The target is an ArsR family transcriptional regulator from Chloroflexota, possibly just one domain of it: MNKIQELSEVFKALSDPTRLRLVKLLSDHKGALCVNALARELNVTQSAVSQHLRVLRQAGFVKGDRRGSSVHYSLDQDRLEQYKSRILETLGEDFVVSR

The starting design is a 94-residue minibinder: DEDEEEVEEAFRRDLRRLRRRVRRIDPDNEVIDPVIKLFYLLVVEIGEPDPTGLVEAMAVFFNILEPGDPALKALFRGLAPIARRYARRRRRAR

Co-folded model of the target and the binder:
């Protein structure tokens, strides 16, 4: 139960339409993007992007890399693979539809 | 009260039918059953208030990890209408 509640919090980080669009954008672009680029692509403010990135980083979906005077964000593939491994370890049987 | 049990039973039945269909696409896919189980637990036991939004979040998450997996694609396509029906029926049962 504690592991399922942790996973619930992870998916809550994606329960916002803008955060879903951010993650999709980062997944499609094969690289790190700065806040200015993300805000432009999503047609939202830089302040909103920064706040959403904070939530995503705390949940482990993204990581920031400082490049000069700006930070560039990308998906944290290692953390996402760890979540997948946790799901498989915890739920590795066909329990959902008993019988 | 009894309507809630009927709604949950229909939900389980829908998930079992979807599971059978998706597993025919890739019988050895180790991710399908854990994903269905996770969705069920989050929706029913944790009580996720927006099952449709949860399907979207899970679809994005698993597509990052297993890009283009045809069984997962079929799974999330099938989960979307199931989630919508369950959310609607759960709301009316209350």

The site is largely helical and hydrophobic. It includes target Ile4, Leu7, Phe11 and Leu14 near the N-terminus, Leu20 just beyond, and a later stretch from Leu80 to Leu91 that also carries the charged Lys84. The binder meets it mainly with its second and third helices.

All structures and binding effects here are model predictions, not experimental findings. Each variant mutates the binder and is compared with the template, the best design so far.

What does Phe62→Met + Ile64→Leu + Leu65→Arg + Glu66→Ala do to the end of the third helix? Phe62 touches target Ile87, Ile64 meets target Leu75 and Leu80, Leu65 rests on target Leu80, Glu81 and Lys84, and Glu66 forms a salt bridge with that lysine.

Result: Predicted affinity falls sharply, and the binder cannot be placed reliably. Trading the salt bridge for a positive charge near target Lys84 may be costly, though no mutation is isolated.

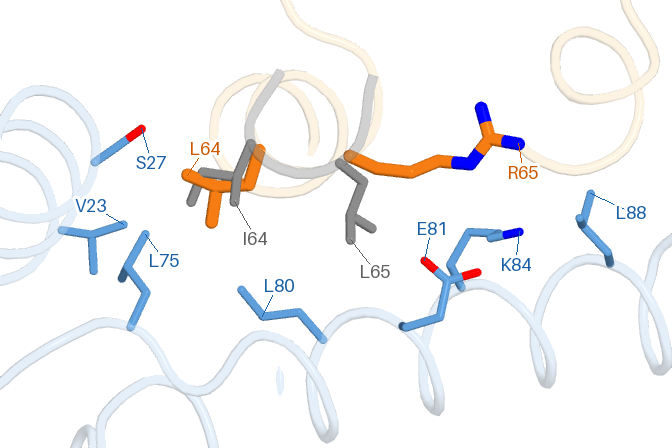
Ile64→Leu and Leu65→Arg near target Leu75, Leu80 and Lys84, with old side chains gray, new ones orange and target residues blue. Only one of the repeated predictions is pictured each time, with dashes for its possible hydrogen bonds; the description keeps to bonds found in a majority of the models.

How does Asp33→Ser fare in the second helix, where the aspartate only grazes target Glu93?

Result: Predicted affinity hardly moves, and the template stays. Serine makes no lasting contact, so this acid seems to matter little.

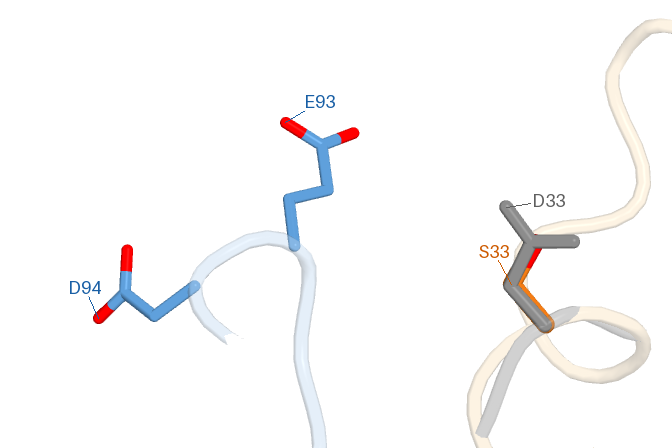
Asp33→Ser beside target Glu93 and Asp94.

Next door, Pro34 lies against target Leu88 and Leu91. What follows from Pro34→Glu?

Result: The variant comes out level in the prediction and is not kept. Glutamate holds target Leu88 but loses Leu91. New contacts, from binder Arg16 to target Val96 and binder Val31 to target Leu88, may compensate.

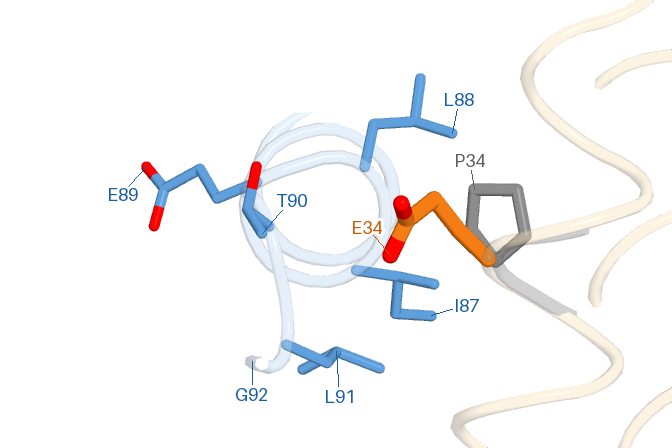
Pro34→Glu near target Leu88 and Leu91.

What about Arg16→Leu + Lys37→Arg + Leu38→Trp + Val60→Pro? Arg16 touches target Val97, and Lys37 lies along target Leu91, Phe95 and Val96. Leu38 sits among target Leu7, Phe11, Ile87 and Leu91, while Val60 meets target Leu20 and Lys24.

Result: This variant comes out far behind in the prediction. Arg37 gains hydrogen bonds to the target backbone, but Leu16 has no stable partner, Trp38 loses target Phe11, and Pro60 loses target Lys24. Proline, lacking a backbone NH, may also distort the third helix.

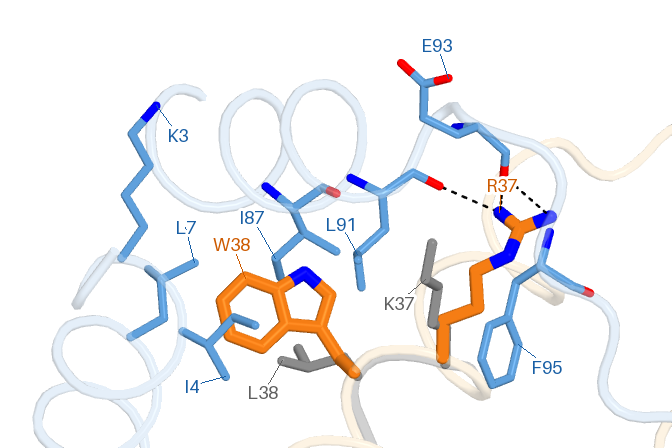
Leu38→Trp and Lys37→Arg among target Leu7, Ile87, Leu91 and Phe95.

Binder Leu54 and Met58 both touch target Phe11, Leu65 adjoins target Leu80, and Asp33 is peripheral. What is the effect of Asp33→Phe + Leu54→Lys + Met58→Gln + Leu65→Glu?

Result: Predicted affinity drops steeply, with no dependable binding arrangement. Polar groups at positions 54, 58 and 65 would have to shed water to cover nonpolar surface, a plausible cause.

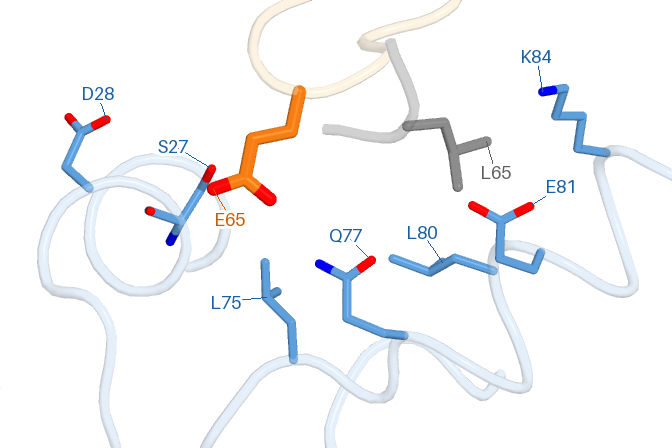
Leu65→Glu, laid onto the template's pose, near target Leu80, Glu81 and Lys84.

How does Leu15→Met + Ile36→Asp + Met58→Gln + Leu65→Lys compare? Leu15 brushes target Val97, Ile36 has no regular partner, and Met58 and Leu65 cover target Phe11 and Leu80, respectively.

Result: It falls far behind in the prediction, and its position on the target is uncertain. As in the previous variant, positions 58 and 65 turn polar together, so their effects cannot be separated.

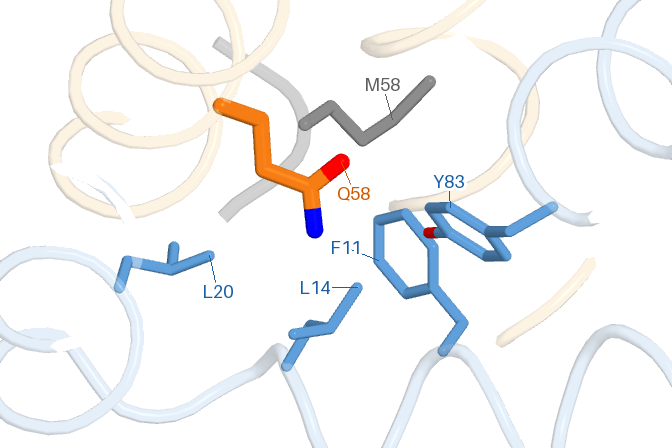
Met58→Gln near target Phe11, Leu14 and Tyr83.

What does Leu65→Tyr do alone, putting a ring where leucine meets target Leu80, Glu81 and Lys84?

Result: Predicted affinity falls. Tyrosine keeps target Leu80 and Lys84 and even hydrogen bonds to the Leu80 backbone, but loses Glu81. The spot may suit a compact aliphatic side chain better than a bulky ring with a polar tip.

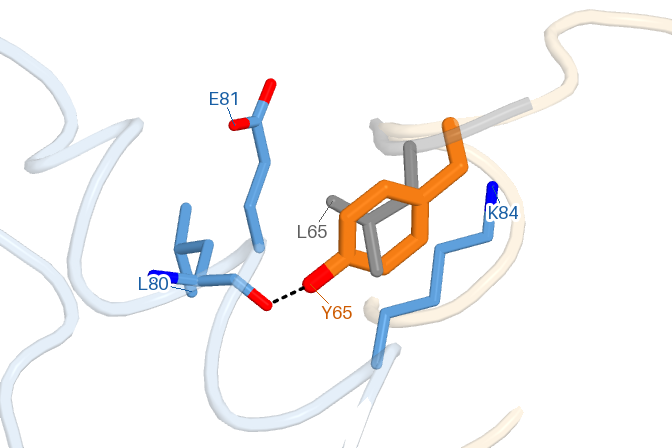
Leu65→Tyr against target Leu80, Glu81 and Lys84.

Leu38 is surrounded by target Leu7, Phe11, Ile87 and Leu91. What happens with Leu38→Glu?

Result: The prediction is essentially unchanged, and the template stays. Glutamate retains target Leu7 and Ile87 but gives up Phe11 and Leu91. Nearby, binder Val31 and Pro34 gain contacts, though these do not fully explain why a charge is tolerated in so oily a place.

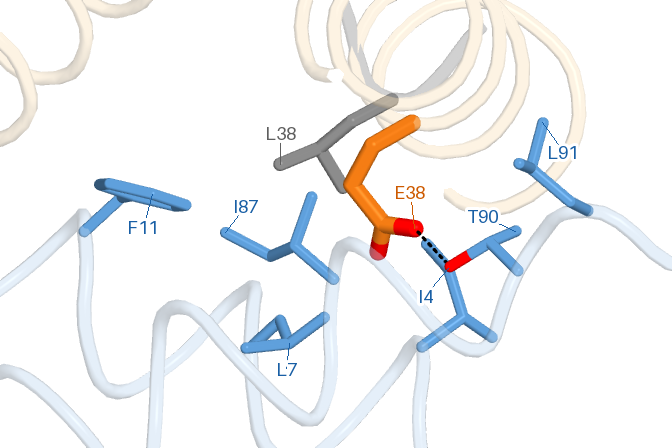
Leu38→Glu among target Leu7, Phe11, Ile87 and Leu91.

What comes of Val60→Gln, where valine touches target Leu20 and Lys24?

Result: The variant comes out behind in the prediction. Glutamine keeps target Leu20 and exchanges Lys24 for Val23. Its amide finds no hydrogen bond to the target, and probably suits these nonpolar neighbors poorly.

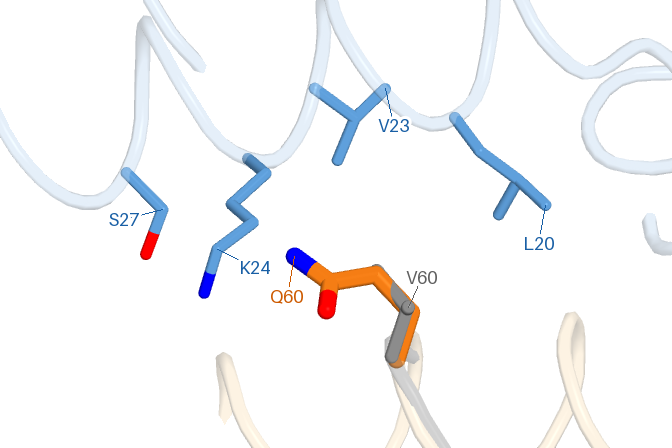
Val60→Gln near target Leu20, Val23 and Lys24.

One helical turn earlier, Glu56 just skims target Leu20. Does Glu56→Leu make a difference?

Result: Predicted affinity holds steady, so the mutation is left aside. Leucine makes fuller contact with target Leu20, but this apparently adds little.

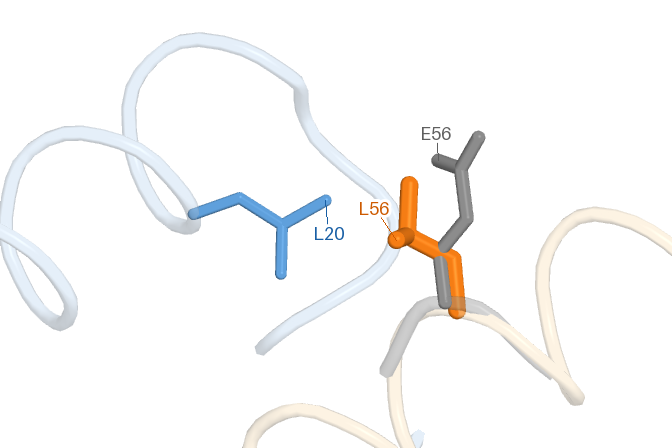
Glu56→Leu beside target Leu20.

What is the outcome of Glu30→Asp + Pro34→Ala + Leu41→Val + Phe62→Met? Loop residue Glu30 grazes target Leu88, Pro34 meets target Leu88 and Leu91, Leu41 touches target Ile4, and Phe62 leans on target Ile87.

Result: Predicted affinity declines. Ala34 and Val41 keep the old partners and add target Ile87 and Phe95, respectively. However, Met62 scarcely reaches target Ile87, and binder Ile64 loses target Leu80. Looser packing along the third helix may be responsible.

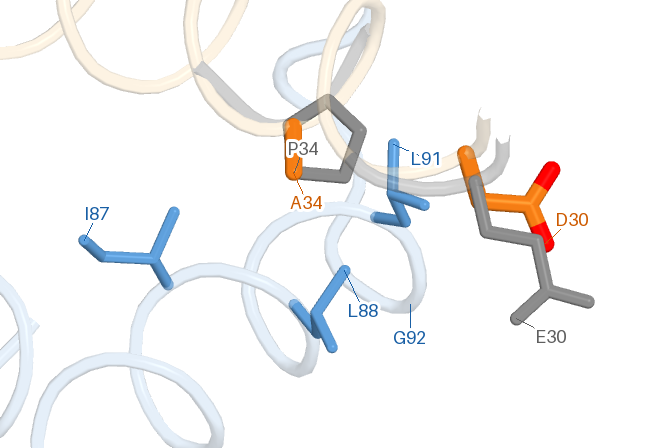
Pro34→Ala and Glu30→Asp near target Ile87, Leu88 and Leu91.

What does Phe62→Trp do by itself, enlarging the ring that rests on target Ile87?

Result: Predicted affinity rises, and this variant becomes the template. Tryptophan spans target Ile87 and Lys84, and binder Phe61 now reaches target Ile87 too. The broad indole probably covers the isoleucine and the lysine's hydrocarbon stem better than phenylalanine does.

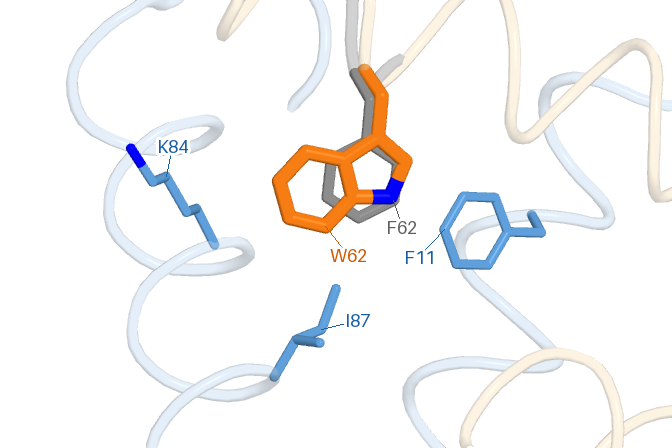
Phe62→Trp near target Lys84 and Ile87.

With Trp62 in place, how does Glu48→Tyr + Leu54→Trp + Phe61→Gln + Ile64→Phe perform? Glu48 brushes target Lys12, Leu54 touches target Phe11, and Ile64 meets target Leu75 and Leu80. Binder Phe61 nestles among target Phe11, Phe61, Leu80, Tyr83 and Ile87.

Result: The variant lands far behind in the prediction, and no trustworthy complex emerges. Removing the ring from that hydrophobic cluster is a likely cause, though the added aromatics could also crowd the interface.

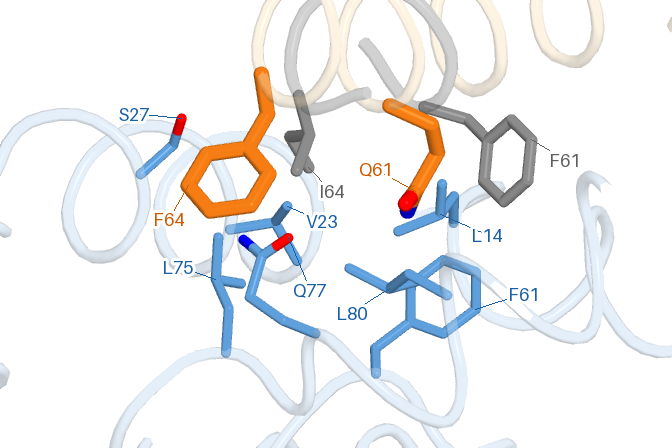
Phe61→Gln and Ile64→Phe, laid onto the template's pose, near target Phe61, Leu75 and Leu80.

In this template, Asp33 lies against target Phe95. What does Asp33→Ser do here?

Result: Again predicted affinity barely shifts, and the template stands. Serine only skims target Phe95, while binder Ile36 takes up contact with that ring, perhaps offsetting the loss.

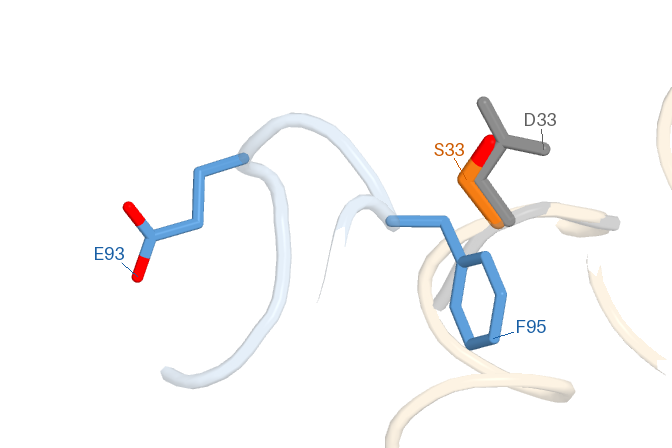
Asp33→Ser near target Glu93 and Phe95.

At the end of the second helix, Ile46 touches target Ile4 and Gln5. What is the effect of Ile46→Val?

Result: The two designs are about even in the prediction, so the template is retained. The shorter valine only brushes target Ile4, Gln5 and Ser8, suggesting that close packing here contributes little.

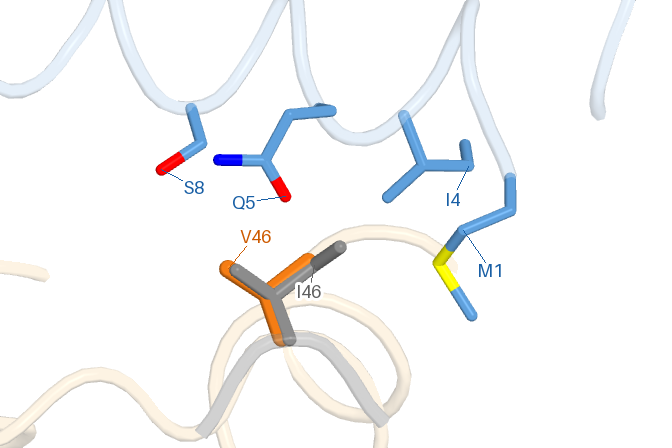
Ile46→Val near target Ile4, Gln5 and Ser8.

What happens when it is combined, as Ile46→Val + Leu54→Ile + Val60→Leu + Leu65→Val? Besides Ile46 at target Ile4, this involves Leu54 at target Phe11, Val60 at target Leu20 and Lys24, and Leu65 at target Leu80, Glu81 and Lys84.

Result: The variant comes out ahead in the prediction, and all four mutations join Trp62 in the new template. Leu60 adds target Leu14 and Val23, Ile54 keeps target Phe11, and Val65 keeps target Leu80 and Lys84. Binder Ala57 gains target Phe11 and Ser15, and binder Glu48 hydrogen bonds to target Ser8. Since Val46 was neutral alone, the gain probably comes from refitting the third helix, though no single mutation can be credited.

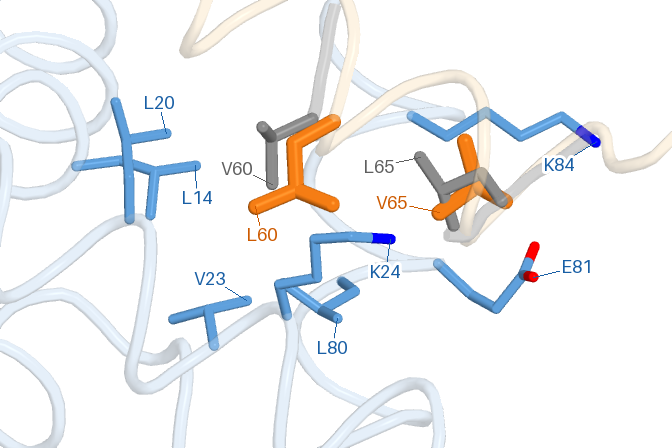
Val60→Leu and Leu65→Val near target Leu14, Leu20, Val23, Leu80 and Lys84.

Where does Pro34→Met + Leu38→Gln + Leu41→Ile + Leu60→Val lead? Pro34 touches target Leu88 and Leu91, Leu38 sits among target Leu7, Phe11, Ile87 and Leu91, Leu41 meets target Ile4, and Leu60 spans target Leu14, Leu20, Val23 and Lys24.

Result: Predicted affinity falls a long way, and the template stays. Met34 and Ile41 keep the old partners, but Gln38 loses target Leu7 and Ile87, and Val60 loses target Leu14 and Lys24. Binder Ala57 and Trp62 also shed contacts. Glutamate was tolerated at position 38 earlier, so combined loosening is a likelier explanation than polarity there alone.

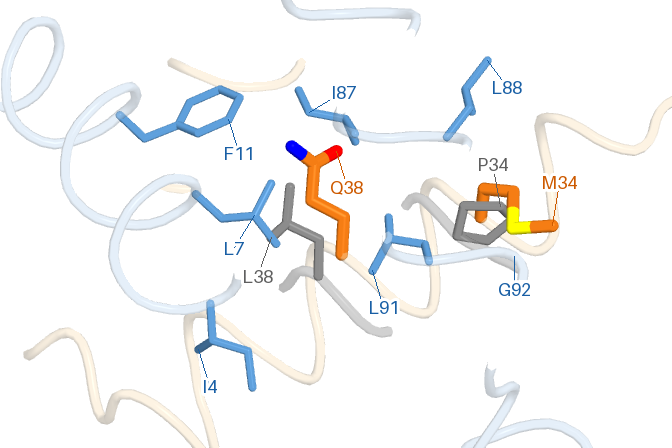
Leu38→Gln and Pro34→Met near target Leu7, Phe11, Ile87 and Leu91.

The best design overall carries Ile46→Val + Leu54→Ile + Val60→Leu + Phe62→Trp + Leu65→Val. It comes out ahead of the start in the prediction, with a confidently modelled interface: DEDEEEVEEAFRRDLRRLRRRVRRIDPDNEVIDPVIKLFYLLVVEVGEPDPTGIVEAMALFWNIVEPGDPALKALFRGLAPIARRYARRRRRAR

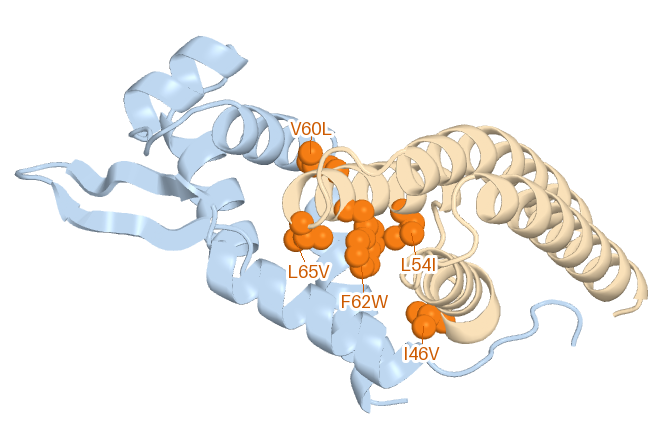
The final complex, with the target pale blue, the binder pale orange and side chains that differ from the start as orange spheres.

For this target, the predictions favor a hydrophobic third helix. The best-isolated gain is a large aromatic, tryptophan, at binder position 62, over target Lys84 and Ile87. The preferred design also has Ile54, Met58 and Phe61 around target Phe11, leucine at 60 against target Leu14, Leu20 and Val23, and a compact aliphatic residue at 65 beside target Leu80. Binder Glu66 retains its salt bridge to target Lys84, though its value is never tested alone.

Binder positions 33, 34, 46, 56 and even the well-surrounded 38 each accept the single mutation tried with little predicted change. The predictions disfavor glutamine at 60 and tyrosine at 65. On the less direct evidence of combined mutations, they also argue against proline at 60, methionine at 62, and polar or charged side chains at 54, 58, 61 and 65.